# Substitutions in a minibinder against an HxlR-type protein

The target was an HTH hxlR-type domain-containing protein from Pseudomonadota.

Target sequence: MALFDLLGRHWAMGVLWTLNEIGPSTFRRLQDECETISPATLNKRLKELQVAGFVHRAEGGYATTELGRDLYERLRPLGEFSKDWARHLSNL

Starting binder sequence: SSDEEDLEAVEILQQAALQFFLFQFRRALGKKFSEEEMEKAEKKIEKRFKELVKKLSPEQIEELKEAIRKYGPKGDFGVIIIKVFKLLMENE

Predicted starting complex, target first:
């Protein structure tokens, strides 16, 4: 359940997902790719993801660990289903 | 007790599912709409999601608890989140 507690935080999955999609990134690049995330939220989420073992600091900025990539791969198939259902809920 | 722990786990899972929905929705549509329009749509999704959660029957909540117990130790998080989606859709 600790994993779901982390994933339920604002932008937590978004940050992890973005890093898996675009690769190692500076704080600024990651903020730009996440678009609306505040710097304070991004910094807090990155620290939490580092403590959880999904993200680490590397040459080139923040990058996912092997564990972070494994989590992403377990969640990736769900992404398309989730987009469709979320669109349905919004009535867009 | 296990009942209180199970209920807390269900609440944590529901929040993680909501954040996953909102993230996927923004990924799919964020570039097509203004930030103001996106925030408005996200609030509608959150409101509808919470309404559907309140409609979960005791039997449906037990199904979520069983999914957490069965798949949580295995790390099958996607399966658990899909179960949330399916149960909410049943009450739509």
């Amino acid at each position: 359940m600790a994993l779901f507690d982390l994933l339920g935080r604002h932008w937590a999955m978004g940050v992890l997902w973005t890093l898996n999609e675009i690769g190692p990134s500076t704080f600024r690049r990651l903020q730009d790719e996440c678009e609306t995330i505040s710097p304070a939220t991004l910094n807090k989420r990155l620290k939490e993801l580092q403590v959880a073992g999904f993200v680490h600091r590397a040459e080139g900025g923040y990058a996912t660990t092997e564990l972070g990539r494994d989590l992403y791969e377990r969640l990736r198939p769900l992404g398309e289903f989730s987009k469709d259902w979320a669109r349905h809920l919004s009535n867009l | 007790s296990s009942d209180e722990e199970d209920l807390e786990a269900v609440e944590i899972l529901q929040q993680a599912a909501l954040q996953f929905f909102l993230f996927q929705f923004r990924r799919a549509l964020g570039k097509k709409f203004s930030e103001e329009e996106m925030e408005k749509a996200e609030k509608k999704i959150e409101k509808r999601f919470k309404e559907l959660v309140k409609k979960l029957s005791p039997e449906q909540i037990e199904e979520l608890k069983e999914a957490i117990r069965k798949y949580g130790p295995k790390g099958d998080f996607g399966v658990i989140i899909i179960k949330v989606f399916k149960l909410l859709m049943e009450n739509e």

Every structure and every effect on binding described here was predicted by computation, and none was measured.

## Round 1: F25→L/R27→D

The pair F25→L/R27→D, in binder helix 1, ranked worse than the starting design and was dropped. Binder F25 had lain against target A86, R87, S90 and L92, and binder R27 against target W17. The variant could not be placed reliably on the target, so its contacts were unknown. Both side chains became shorter and may have covered less surface, but their effects were not separated.

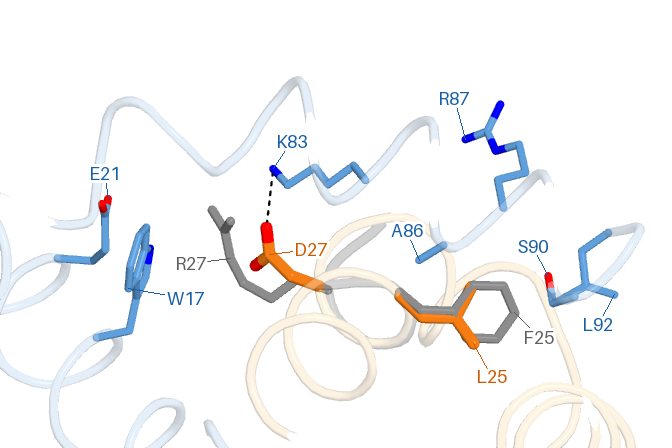
F25→L/R27→D, with old side chains in gray, new ones in orange and target residues, including W17, A86 and R87, in blue. Throughout, dashed lines are the polar contacts of just the one model drawn; a bond that most other predictions lack is treated as absent in the text.

## Round 2: R27→N

The single substitution R27→N also scored below the starting design and was discarded. Again no dependable bound arrangement emerged. Asparagine lacks both the positive charge of arginine and the long stem that had rested on target W17, and either loss could have mattered.

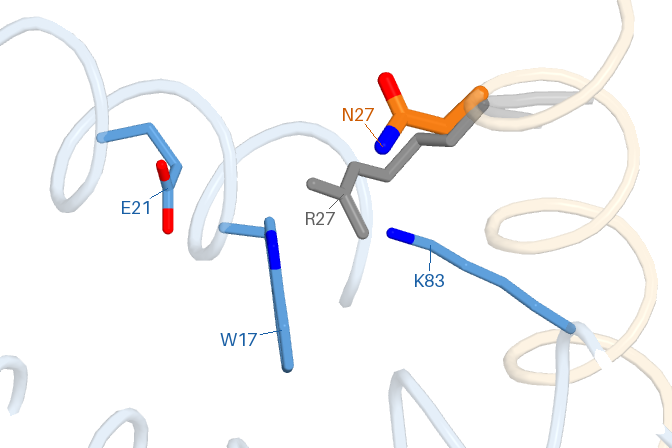
R27→N with target W17, E21 and K83.

## Round 3: I80→L

In binder helix 4, I80→L left the ranking about the same and was not kept. Leucine touched target F4 as isoleucine had, which suggested that either aliphatic shape suited the ring. Binder I81 lost contact with that ring and binder G75 lost its backbone hydrogen bond to target R74, without evident cost.

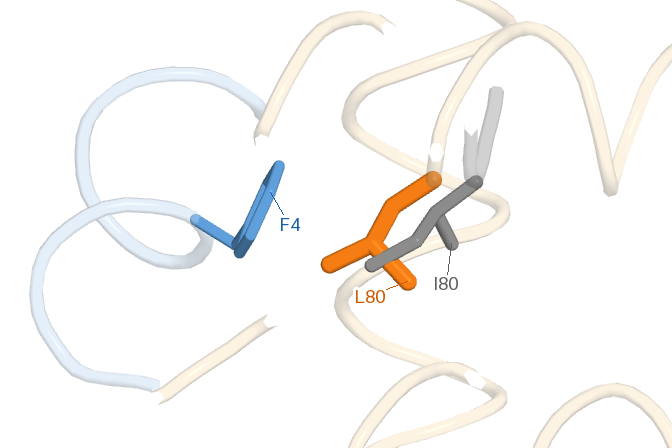
I80→L beside target F4.

## Round 4: F21→L

F21→L, in binder helix 1, was predicted to strengthen binding greatly and gave the best design so far. Phenylalanine had contacted only target W85, whereas leucine met target S82, W85 and A86. Contacts also formed between binder F23 and target M13, binder L29 and target R87, and binder K44 and target S90. The smaller side chain probably fitted the target helix better than the rigid ring, letting the surrounding surfaces settle together.

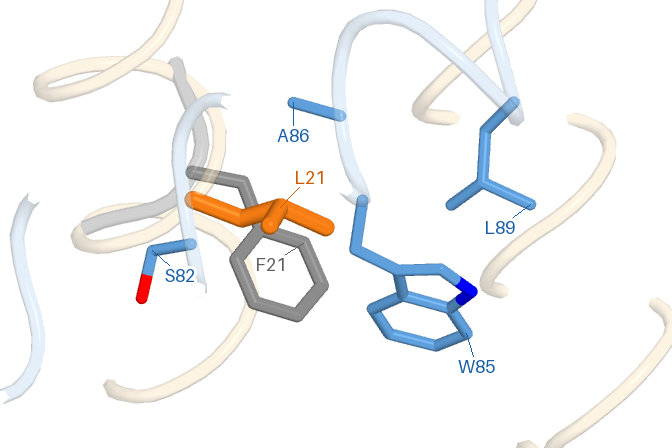
F21→L with target S82, W85, A86 and L89.

## Round 5: E92→N

Predicted affinity decreased with E92→N, at the binder's C terminus, and glutamate was retained. In the best design so far, it formed hydrogen bonds to target W85 and H88, whereas asparagine made no lasting contact. A carboxylate readily accepts hydrogen bonds from the NH groups of these rings, and the shorter, neutral amide was probably a poorer partner.

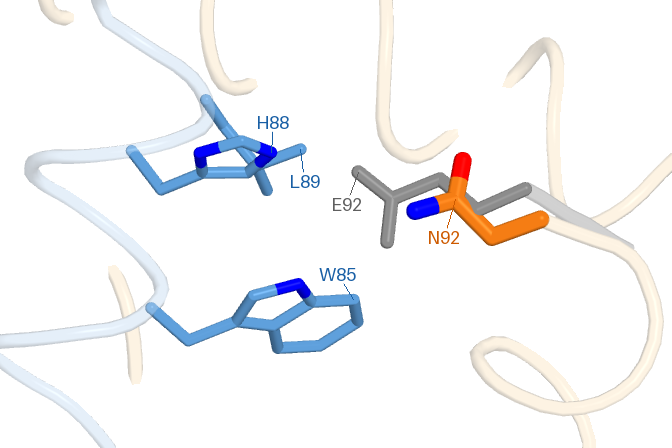
E92→N with target W85, H88 and L89.

## Round 6: M38→E/M89→Y

M38→E/M89→Y ranked far worse than the best design so far and was dropped. In binder helix 2, M38 had only grazed target L92, and glutamate found no stable partner. In binder helix 4, M89 had spanned target F81 and W85, but tyrosine kept only W85. Losses elsewhere included a salt bridge between binder R27 and target E21. Flexible methionine may have fitted the two rings better, although the glutamate could also have contributed.

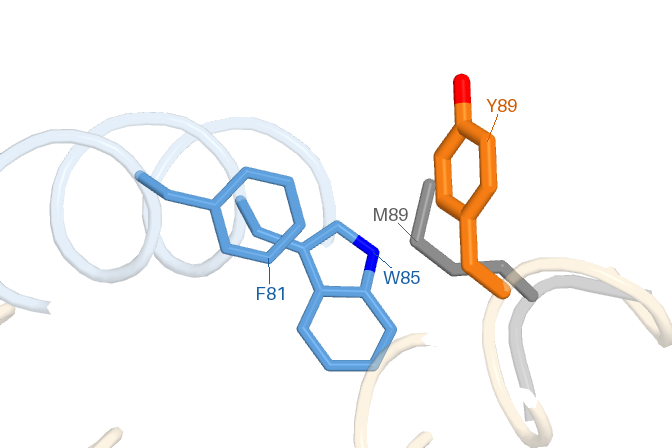
M89→Y beside target F81 and W85.

## Round 7: G75→Q/L88→F

G75→Q/L88→F was disfavored by the calculation and was not adopted. Binder G75, in the loop before helix 4, had made a backbone hydrogen bond to target R74, while glutamine merely brushed target L67 and R74. Binder position 88 stayed against target W85. The loop may have needed the backbone freedom of glycine, or phenylalanine may have been too bulky beside the tryptophan.

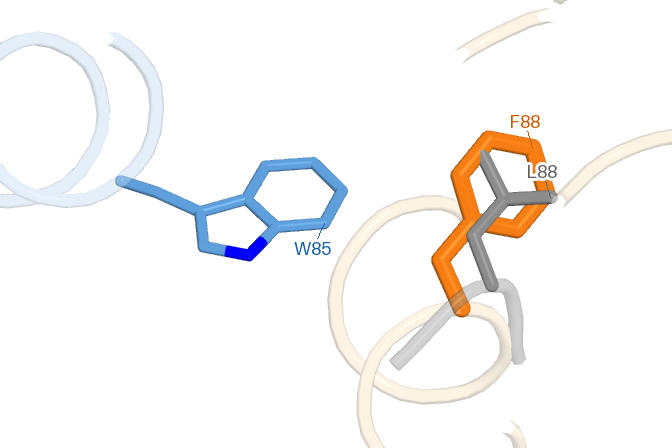
L88→F beside target W85.

## Round 8: A9→V/E92→R

A9→V/E92→R scored far below the best design so far and was discarded. In binder helix 1, valine touched target M1 just as alanine had. The terminal arginine lost the hydrogen bonds to target W85 and H88 and only skimmed W85, although binder R48 gained a hydrogen bond to target N91. Together with round 5, this suggested a preference for an acidic acceptor at binder position 92, without excluding a cost from valine.

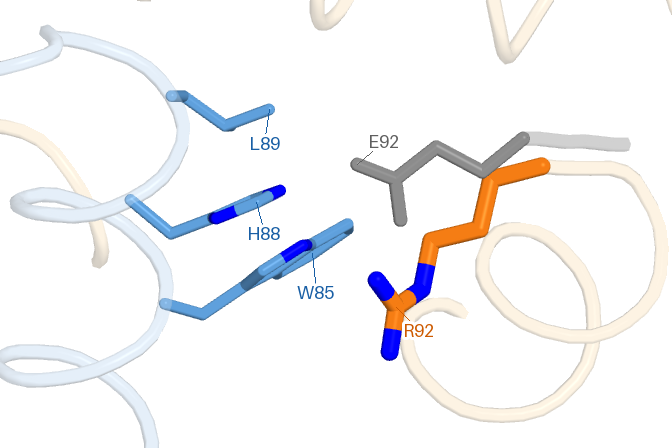
E92→R with target W85, H88 and L89.

## Round 9: I80→V

With I80→V, predicted affinity was essentially unchanged, and isoleucine stayed. Valine still reached target F4, and binder I77's position, then occupied by phenylalanine, gained contact with target L71. As in round 3, binder position 80 appeared tolerant of different aliphatic side chains.

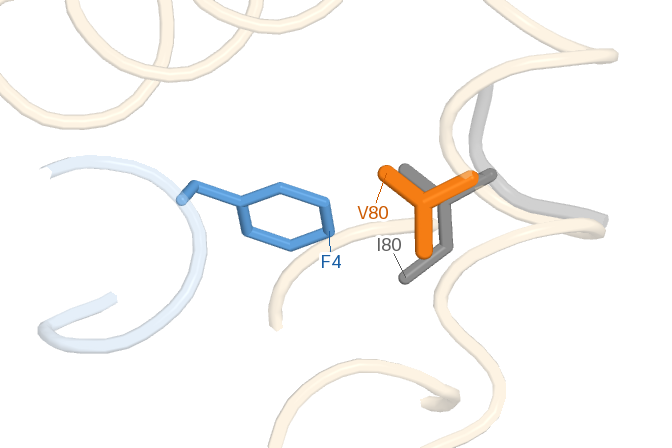
I80→V beside target F4.

## Round 10: L88→I

L88→I, in binder helix 4, was predicted to weaken binding and was not kept. Both isomers touched target W85, but that ring lost binder L52 as a neighbor and gained binder F49. Branching nearer the backbone may have shifted the local packing or suited the helix less well.

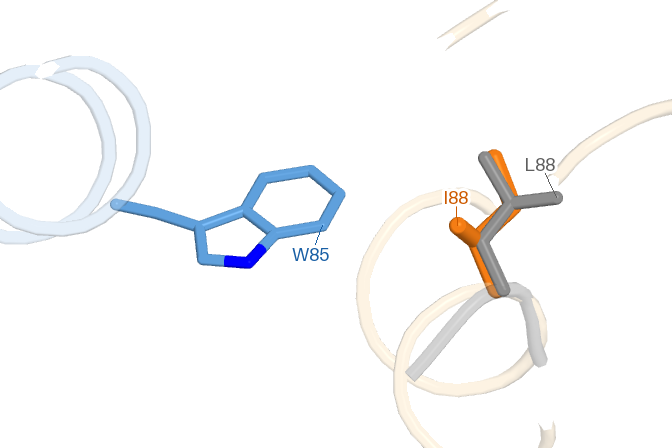
L88→I beside target W85.

## Round 11: R27→K

R27→K ranked about level with the best design so far and was not carried forward. Lysine preserved both the contact with target W17 and the salt bridge to target E21. Set against the aspartate and asparagine variants, this suggested a need for a long, positive side chain. The contact between binder F23 and target M13 disappeared, as it had in several disfavored variants, so its loss alone was unlikely to explain their decline.

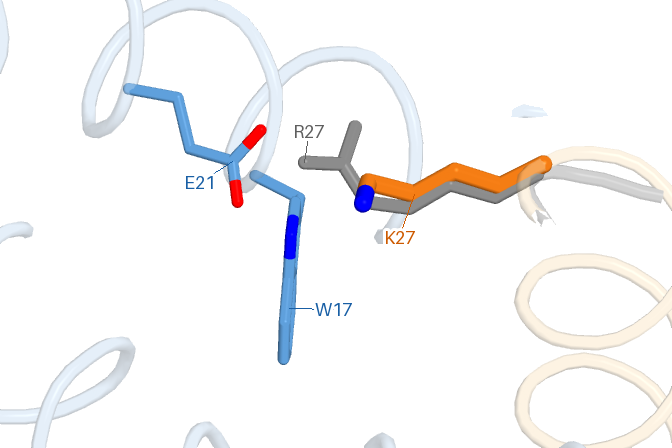
R27→K with target W17 and E21.

## Round 12: Q24→Y/F77→Y

Q24→Y/F77→Y sharply decreased predicted affinity and was dropped. In binder helix 1, Y24 kept the contacts of glutamine with target W17, G79 and S82 but lost K83. In binder helix 4, Y77 kept target L3 and F4 and added L71. These modest differences did not explain so large a decline. Crowding at binder position 24 or burial of a hydroxyl at 77 remained possible causes.

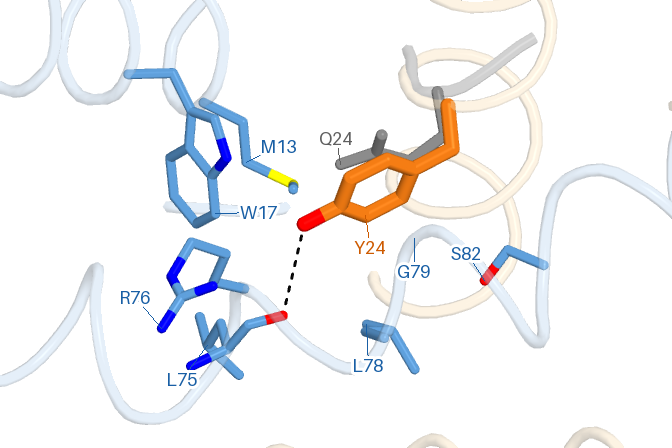
Q24→Y among target residues including W17, G79 and S82.

## Round 13: A28→I/F77→I

A28→I/F77→I ranked better, and both substitutions joined L21 in the best design so far. In binder helix 1, I28 reached target E80 as well as the K83 that alanine had touched. Binder I77 kept target L3 and F4 and added L71. The gain came despite losing the salt bridge from binder R27 to target E21.

Binder I28 may have covered more of the hydrocarbon stems of its charged neighbors, and I77 may have suited its nonpolar patch, but neither was tested alone. Tyrosine had also reached target L71, so that contact did not ensure a gain.

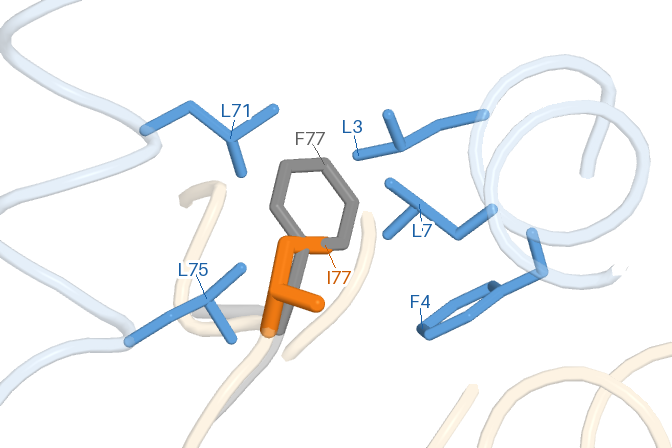
F77→I with target L3, F4, L7, L71 and L75.

## Round 14: L21→P/K44→R

L21→P/K44→R was strongly disfavored and was discarded. Binder P21 retained target W85 and A86 but lost S82, and nearby binder Q24 lost target W17 and G79. In binder helix 2, R44 formed a hydrogen bond to the backbone of target S90, a residue lysine had simply touched. Proline lacks the backbone NH that a helix relies on, so distortion of helix 1 was the likelier cause, though it was not isolated.

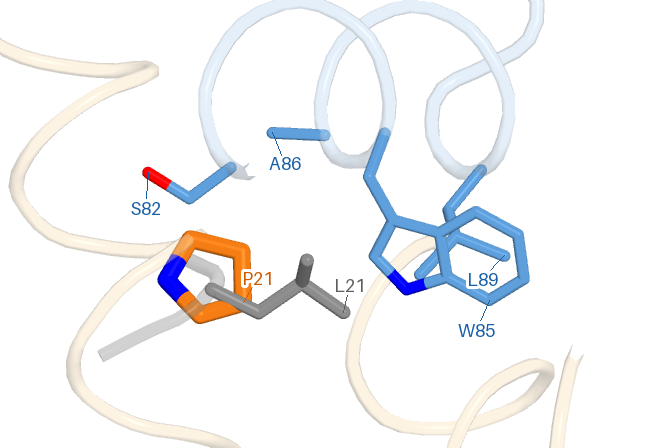
L21→P with target S82, W85, A86 and L89.

## Round 15: I12→K/I82→K

I12→K/I82→K scored above the best design so far and replaced it. In binder helix 1, I12 had touched target M1, F4 and D5. Lysine gave up M1, kept the others and formed a salt bridge with D5. In binder helix 4, position 82 shifted from target F81 to L78. Lysine can lay its stem on nonpolar surface while its tip pairs with an acid, which plausibly helped at position 12, but the improvement belonged to the pair.

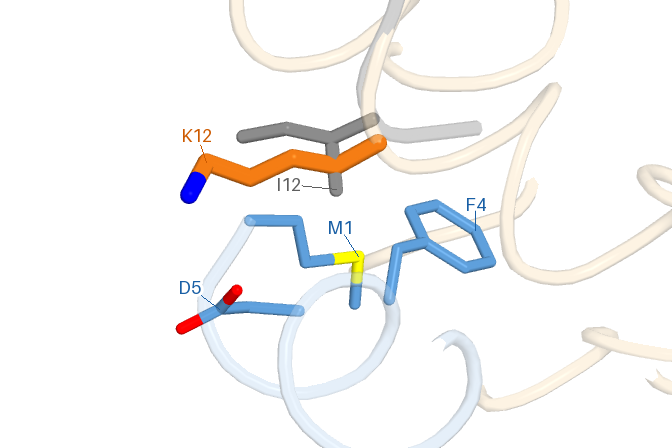
I12→K with target M1, F4 and D5.

## Round 16: L29→W/K74→W

L29→W/K74→W was predicted to weaken binding and was not adopted. In binder helix 1, L29 had contacted target K83 and R87, while tryptophan kept only R87. In binder helix 3, K74 had made a backbone hydrogen bond to target R74, while tryptophan held no persistent contact. Binder I28 also lost target E80. One or both large rings may have disturbed the fit against these charged residues.

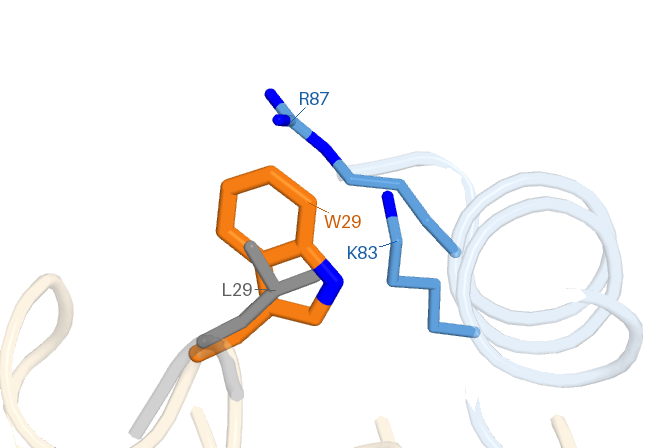
L29→W beside target K83 and R87.

## The final design and the target's preferences

The best design overall came from round 15, carried I12→K/F21→L/A28→I/F77→I/I82→K and ranked far better than the start. Its interface was predicted with confidence.

Final binder sequence: SSDEEDLEAVEKLQQAALQFLLFQFRRILGKKFSEEEMEKAEKKIEKRFKELVKKLSPEQIEELKEAIRKYGPKGDIGVIIKKVFKLLMENE

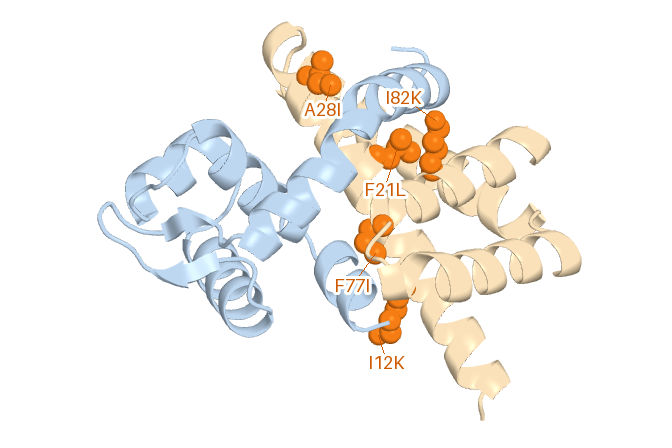
The final complex, with the target in pale blue, the binder in pale orange and side chains that differ from the start as orange spheres.

The predictions favored a largely nonpolar interface carried by binder helices 1 and 4. Binder F20 and F23, never varied, lay against target W17 and its surroundings. The clearest preference was for leucine over phenylalanine at binder position 21, facing target W85, which binder L88 and M89 also covered. Against target F4, binder position 80 accepted isoleucine, leucine or valine. Binder I28 with I77, and K12 with K82, were favored as pairs.

Among polar contacts, the predictions favored glutamate at binder position 92 for target W85 and H88, and arginine or lysine at 27 beside target W17. In the final model, binder K12 paired with target D5, and binder K74, G75 and D76 held target R74.

The calculation disfavored asparagine at binder positions 27 and 92 and isoleucine at 88. With less certainty, because they were tested only in pairs, it also disfavored proline at 21, charge reversal at 27 or 92, and new aromatic rings at 24, 29, 74, 88 and 89.